# Fitting a helical minibinder to a DUF1579 protein

A site that mixes hydrophobic and charged groups forces a choice at each position of a binder: cover nonpolar surface, or supply a polar partner. The target here, a DUF1579 domain-containing protein from Gemmatimonadota, presented aromatic and aliphatic side chains on its strands, bordered by loops bearing prolines and arginines. All structures and binding effects below came from computation rather than measurement.

Target sequence: MPLRTAITLLAVSATALSAQAPDPAALMRRSREALAPIQRIVGQWEGDARAWEGPGEPIAVRQHEDVVFGAAGTVIQIRGTGRNPQSRAIVFEAAATIWFDPQANRVRMRTHRDGNSVEPEIEIRPDTIVWGFPVPGGRVRYVIALTDSTWHEVGHYERSGARPIQTIEMHLRRTAPPR

Starting binder sequence: MKKELKEILEKAREALRNNDDDKLEKAFEAFEELLEESEDDDLDDEDEYYIIGFIERDFYRIMKFYEEKE

Predicted complex (target, then binder):
Amino acid sequence: MPLRTAITLLAVSATALSAQAPDPAALMRRSREALAPIQRIVGQWEGDARAWEGPGEPIAVRQHEDVVFGAAGTVIQIRGTGRNPQSRAIVFEAAATIWFDPQANRVRMRTHRDGNSVEPEIEIRPDTIVWGFPVPGGRVRYVIALTDSTWHEVGHYERSGARPIQTIEMHLRRTAPPR
Amino acid sequence: MKKELKEILEKAREALRNNDDDKLEKAFEAFEELLEESEDDDLDDEDEYYIIGFIERDFYRIMKFYEEKE
Repeated sequence: MPLRTAITLLAVSATALSAQAPDPAALMRRSREALAPIQRIVGQWEGDARAWEGPGEPIAVRQHEDVVFGAAGTVIQIRGTGRNPQSRAIVFEAAATIWFDPQANRVRMRTHRDGNSVEPEIEIRPDTIVWGFPVPGGRVRYVIALTDSTWHEVGHYERSGARPIQTIEMHLRRTAPPR
Repeated sequence: MKKELKEILEKAREALRNNDDDKLEKAFEAFEELLEESEDDDLDDEDEYYIIGFIERDFYRIMKFYEEKE
């Protein structure tokens, strides 16, 4: 094969590689499009939650969620606080990010609480987030359902061959529009 | 079942406090074996809520343990 033919093939390959080079605007558009199905989560929310931390009555929590777009709309940032409804003392605080990973071609989530940082599993559907993680004996699974004014979330402990057990339920209402 | 379950989960909580991953893994293996040996109806409601109470109190540390095994 002559050297000129080899050089021509390399030039065509270099042109093809240059045409496939990452385009920052296209990557940003892909990220925004991947998050668009759940964009209603952005805004401020407040309402009542219940958590089952043992036998007996569930623990009541007053929940607040502050959700914004960050990084030019390519990341959803979540800040949550739970308060005792009577004393108003903060009983937990957590933060999370949700983003699109172009290499894995999927949405991912990272959560932070009490100095720990972990990545649960996440699946996006229109106005719905399904997220969760493995635990001893099974998994916990949370489903968030959104409307323009409501955030309903239910969590379950799931074991193969057993009935699911509800771990949490929250009913939040929007208190401020998306930013 | 309740006594055995509580003993296993107490060992798991001790391992979490001490950051002892080897003991934590052993406790979780014993817990999973207990559940595999149990039929669906062997755990009553109190047992199941004891399990989810353990999970909810140490949620992020449990999630981190399983993340690191992957």

The 70-residue binder laid its third helix along the site, while its second helix met the target loop around P136. Each mutant was made from the baseline, the best design at that point, and compared with it. Changes always refer to binder residues.

## E48->Q + F59->V + E67->D

In helix 3, E48 formed salt bridges with target R159 and R163 and touched I165. F59 rested on target W131, F133 and Y142, while E67 paired with target R110 and contacted V118 and the E119 backbone. Swapping in these changes left a predicted binder about as good as the baseline, which stayed in place.

Q48 kept only target I165, V59 kept only F133, and D67 grazed V118 and E119. The lost salt bridges apparently contributed little, perhaps because water competes for exposed charges.

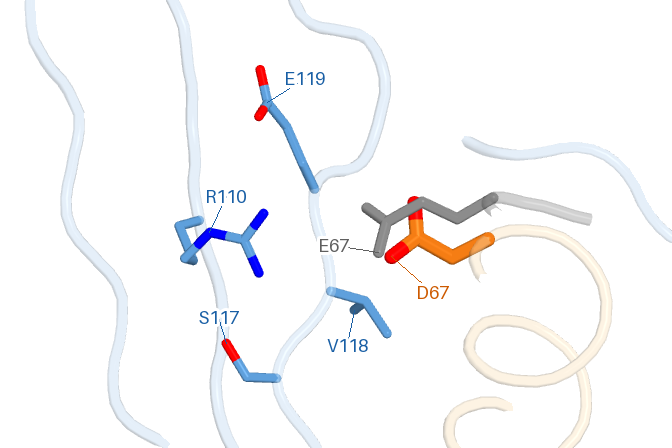
E67->D beside target R110, V118 and E119, with the old side chain in gray, the new one in orange and target residues in blue. Here and below, any dashes link polar atoms that lie close in one sampled model; the text goes by what most predictions agree on, which may be fewer bonds.

## F28->W + Y50->K + K64->E

F28, in helix 2, lay against target P136. In helix 3, Y50 brushed target P55 and K64 touched V118. Predicted affinity worsened, and the mutant was dropped.

It could not be placed reliably on the target, so the larger ring and the altered charges could not be assessed separately.

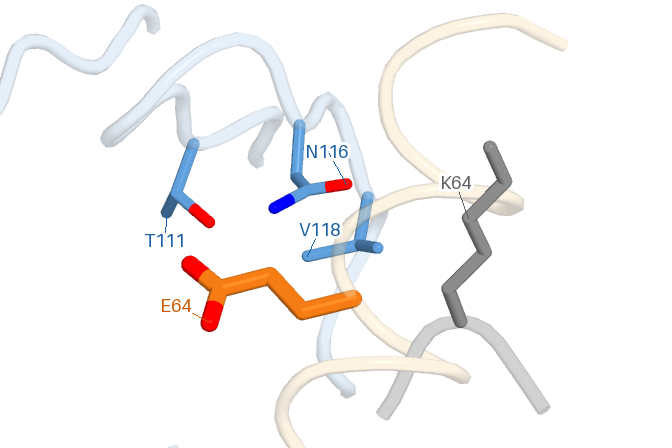
K64->E near target T111, N116 and V118, with the mutant overlaid on the earlier design's pose.

## F28->P + E32->D

Both changes fell in helix 2, where F28 covered target P136 and E32 skimmed P136 and G137. Predicted binding suffered greatly, and neither change was kept.

No dependable pose emerged. Proline lacks the amide hydrogen needed for helical hydrogen bonding and may have distorted the helix, although it was not tested alone.

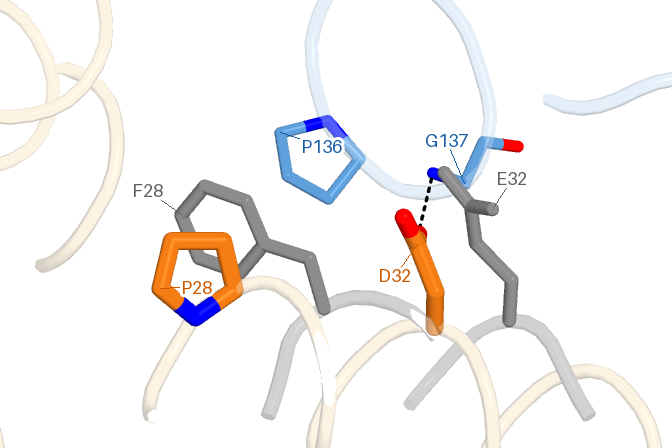
F28->P + E32->D beside target P136 and G137.

## E32->H + L43->E + E67->S

E32 and the loop residue L43 only grazed the target, at P136 and G137 and at R159, respectively. E67 held its salt bridge to target R110. Computationally, the mutant bound far less favorably than the baseline and was discarded.

Its placement was uncertain, and the original contacts did not explain so large a loss.

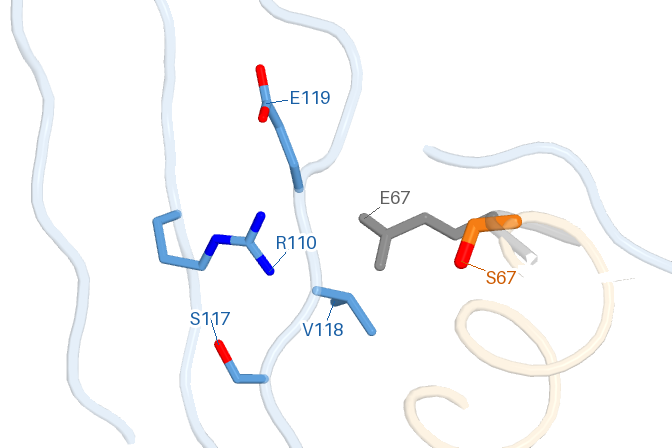
E67->S near target R110, V118 and E119.

## F28->L + F31->L + E56->N

F28 and F31 both pressed on target P136, while E56, in helix 3, lay loosely near target W52, Y142, T167 and I168. These changes gave a stronger predicted binder, which became the baseline.

N56 hydrogen-bonded to the backbone of target W52 and T167. L31 still covered P136, L28 almost withdrew, and binder L35 gained target P136 and G137. Binder E48 lost its bridge to target R163. A neutral amide can both donate and accept hydrogen bonds, which plausibly suited the backbone here, but the leucines may have shared the credit.

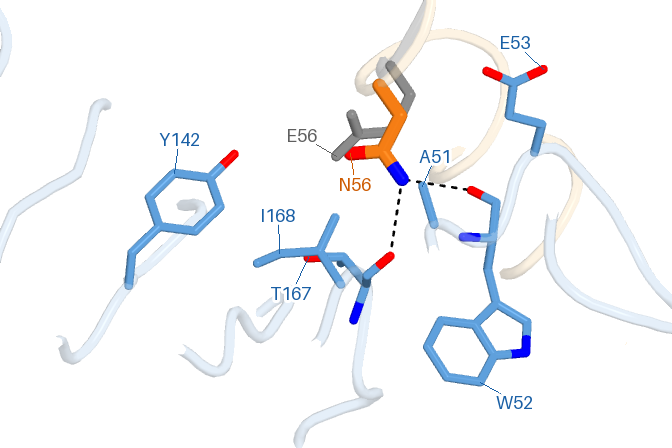
E56->N among target W52, Y142, T167 and I168.

## M63->A + E67->H

Late in helix 3, M63 lay across target V118, P120 and F133, and E67 still paired with R110. Predicted affinity was roughly maintained, and the baseline stood.

A63 scarcely reached target V118, and H67 made no lasting contact. Both original side chains therefore seemed dispensable despite their contacts.

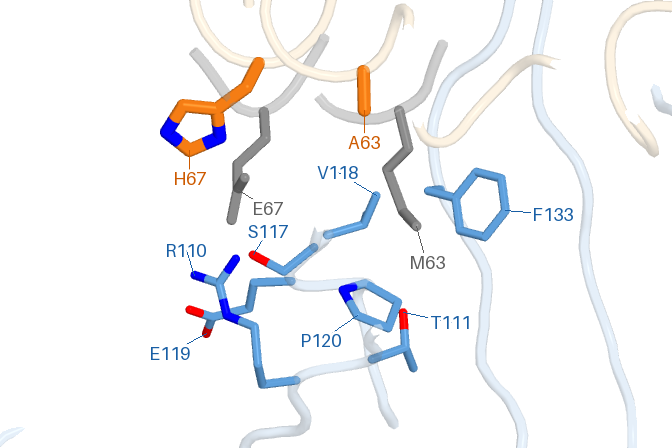
M63->A + E67->H near target R110, V118, P120 and F133.

## L31->Y + F59->I

L31 sat on target P136, and F59 now rested on F133. Modelled binding suffered severely, so the baseline was retained.

Y31 kept P136 and hydrogen-bonded to target Y157, while I59 touched target F133, V135 and V140. However, binder L35 left the P136 loop and E46 left target P55. The tyrosine may have shifted the fit, though the new contacts gave little warning of the loss.

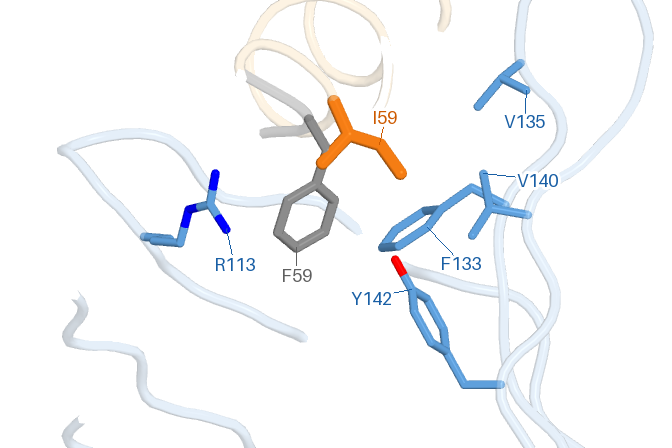
F59->I beside target F133, V135 and V140.

## I52->V + R57->V

Midway along helix 3, I52 nestled against target W52, Y157, I165 and T167, and R57 formed a salt bridge with target E53. Computationally, the mutant bound much less favorably and was set aside.

No reliable pose was found. Losing the charge pair, or adding valines, which favor helices only weakly, could have contributed.

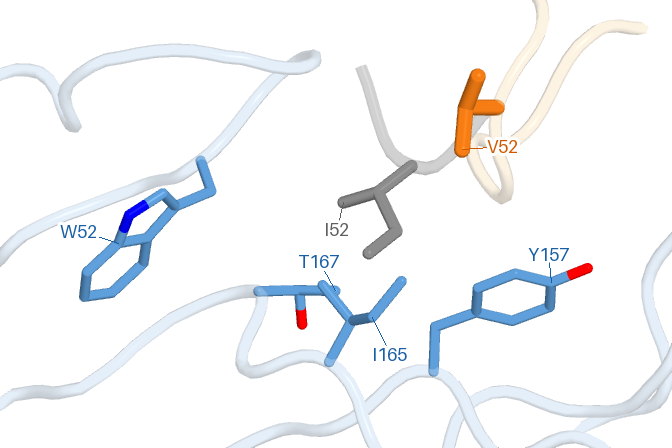
I52->V among target W52, Y157, I165 and T167.

## E46->D

E46, near the start of helix 3, touched target P55. Swapping in aspartate left an equally good predicted binder, and the change was not adopted.

D46 still reached the proline, suggesting that either acid served at this edge.

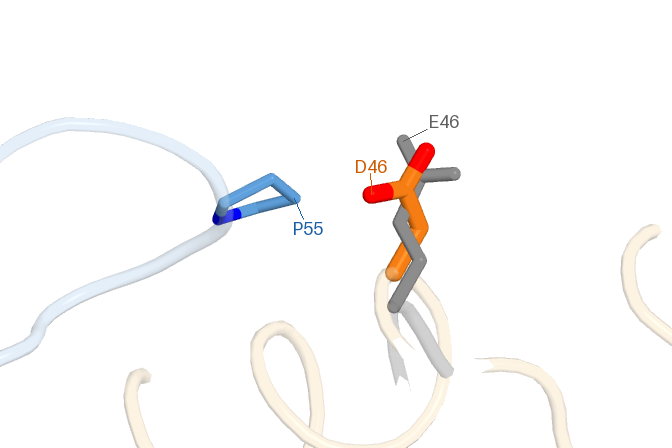
E46->D beside target P55.

## I55->A + F59->N

Binder I55 contacted target V135 and Y157, and F59, one turn away, met F133. Predicted affinity fell sharply, and both changes were rejected.

The mutant had no trustworthy pose. Shrinking one hydrophobic side chain and making its neighbor polar probably removed much of the central packing.

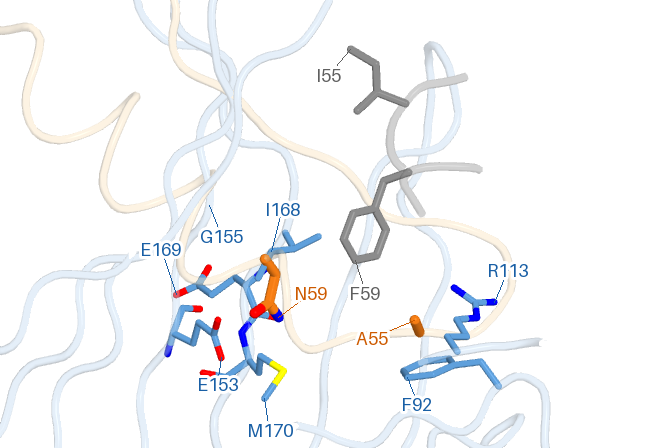
I55->A + F59->N overlaid on the earlier design's pose, with target F92, R113, I168 and M170 among the residues drawn.

## E48->L

E48 formed a salt bridge with target R159 and leaned on I165. With this single change, predicted binding improved, and the mutant became the baseline.

L48 gave up the salt bridge and kept target I165. Nonpolar packing against that isoleucine was apparently worth more than the charge pair.

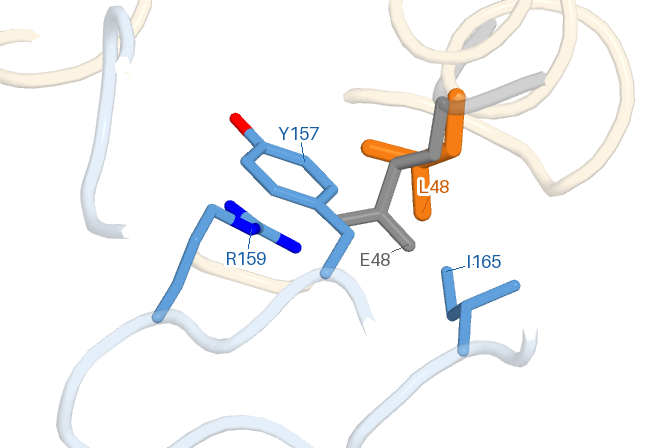
E48->L beside target Y157, R159 and I165.

## E46->I + R61->N

E46 touched target P55, and R61, farther along helix 3, only brushed N116. Computationally, the mutant bound far less favorably than the baseline and was not kept.

Both replacements retained those contacts, but binder N56 lost its hydrogen bond to target T167 and M63 left P120. These indirect losses suggested a shifted helix, without identifying the change responsible.

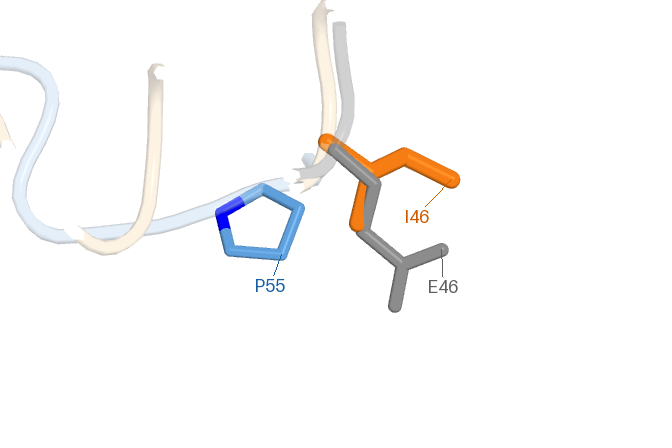
E46->I beside target P55.

## L48->N

L48 lay against target I165. Swapping in asparagine gave a weaker predicted binder, so leucine stayed.

N48 still touched I165, but offered a shorter, polar side chain that is also less suited to a helix. Together with the glutamate and glutamine results, this pointed to a hydrophobic preference here.

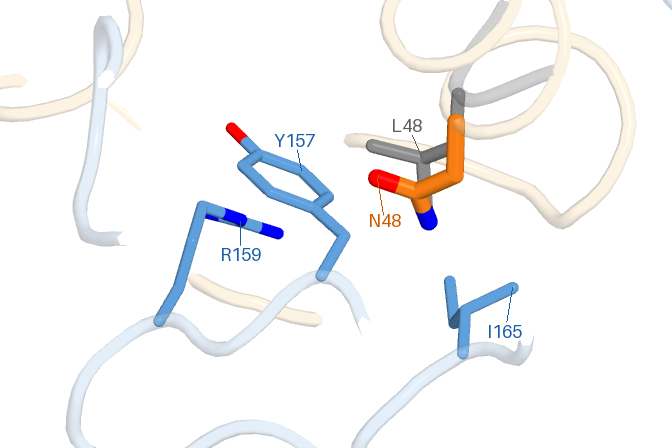
L48->N beside target Y157, R159 and I165.

## E32->D + Y60->G + K64->A

E32 now rested on target P136, and K64 skimmed N116 and V118. Y60, in helix 3, hydrogen-bonded to target T111 and also covered H112, R113, N116 and V118. Predicted affinity worsened, and the baseline held.

D32 gained a hydrogen bond to the target G137 backbone and A64 remained marginal, but G60 merely grazed R113 and N116. Binder N56 also lost its bond to target T167. Glycine probably left the patch uncovered and loosened the helix, though its effect was not isolated.

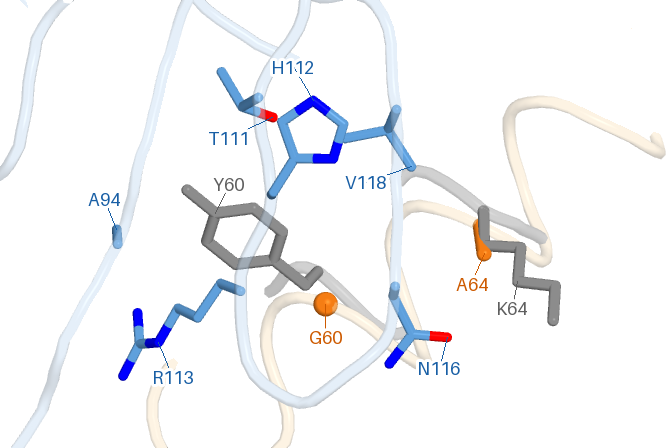
Y60->G + K64->A near target T111, R113, N116 and V118.

## I52->V + Y60->M

I52 contacted target Y157, I165 and T167, while Y60 spanned the patch from T111 to V118. Modelled binding improved, and both changes entered the baseline.

V52 kept the same partners, and binder I55 gained target V140. M60 covered the tyrosine's patch without the hydrogen bond, suggesting that coverage mattered more than the hydroxyl. Neither change could be credited alone, but the tolerance of V52 here cast suspicion on R57->V in the earlier pairing.

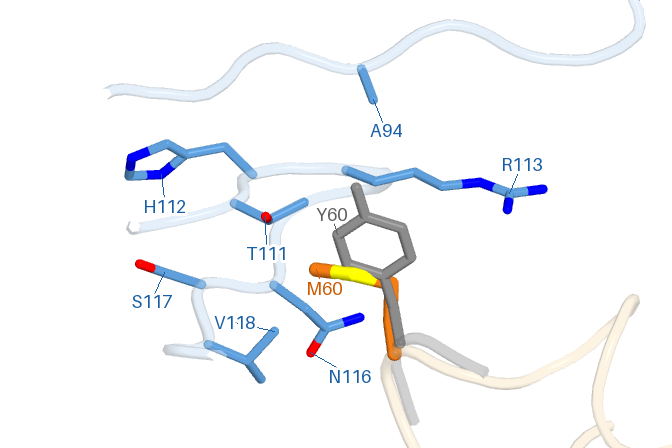
Y60->M against target T111, H112, R113, N116 and V118.

## E46->D

In the updated baseline, E46 still touched target P55. Computationally, the aspartate mutant bound comparably, and glutamate was retained.

D46 preserved the contact, again implying that the length of the acid mattered little.

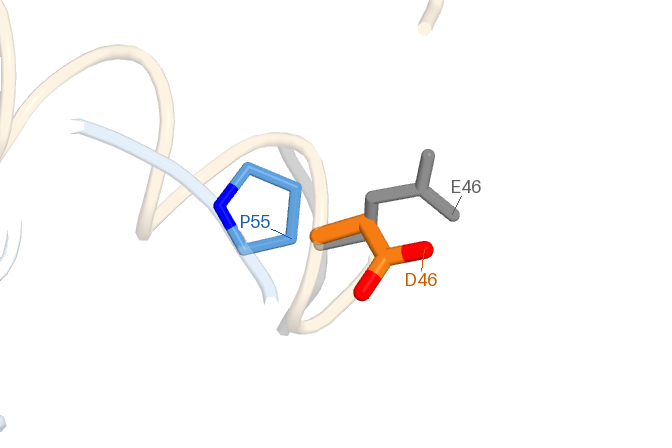
E46->D next to target P55.

## Y49->L + Y50->E + Y66->D

Early in helix 3, Y49 covered target W52, G54, P55 and I165, and Y50 touched P55. At the far end, Y66 lay along target P134, V135 and P136. Swapping in the three changes left a much weaker predicted binder, which was discarded.

L49 kept only target W52 and P55, E50 kept P55, and D66 kept only P134. Broad aromatic faces pack well against prolines, and removing them at both ends probably caused the loss.

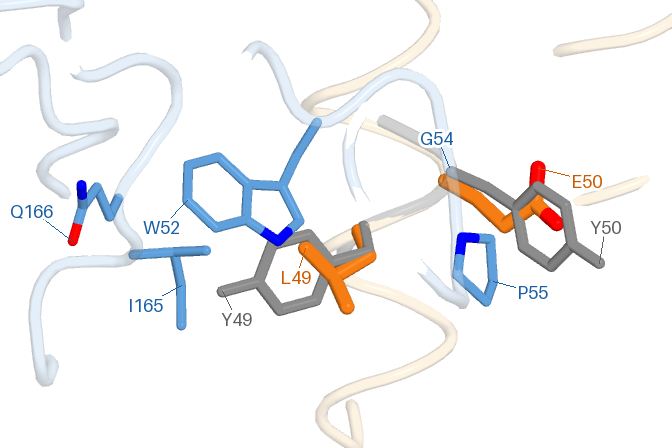
Y49->L + Y50->E near target W52, G54, P55 and I165.

## The resulting design

The best design carried F28->L + F31->L + E48->L + I52->V + E56->N + Y60->M. It was predicted to bind far better than the starting design, with a confidently modelled interface.

Final binder sequence: MKKELKEILEKAREALRNNDDDKLEKALEALEELLEESEDDDLDDEDLYYIVGFINRDFMRIMKFYEEKE

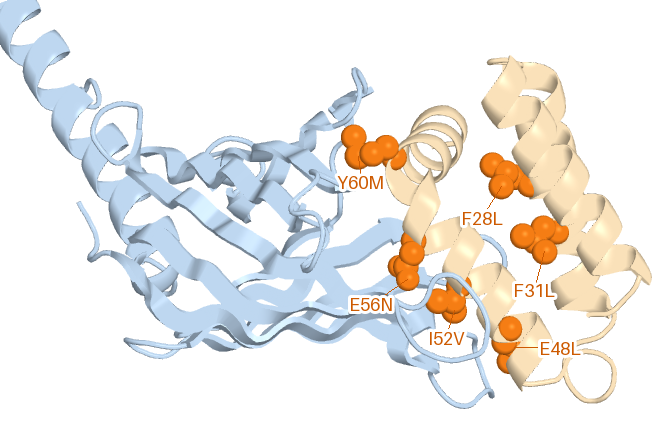
The whole final complex, with the target in pale blue, the binder in pale orange and side chains that differ from the start as orange spheres.

## What this target wants from a binder

The predictions favored a largely hydrophobic face on helix 3: leucine at 48 against target I165, aliphatic residues at 52 and 55 against Y157 and its neighbors, a nonpolar residue at 59 on F133, and methionine at 60 across the patch from T111 to V118. Tyrosines at 49 and 66 covered the target's proline-bearing loops, supported at P136 by leucines 31 and 35 of helix 2. The best design's central polar contacts ran from binder N56 and R57 to the target backbone. Only the preference at 48 was established by single changes.

Binder positions 63 and 67 appeared tolerant, as did either acid at 46, and salt bridges to target R110, R159 and R163 seemed expendable. The predictions argued against a polar residue at 48 and, less directly, against proline at 28, tyrosine at 31, isoleucine at 46, valine at 57, glycine at 60, stripping the hydrophobic pair at 55 and 59, or removing the flanking tyrosines together.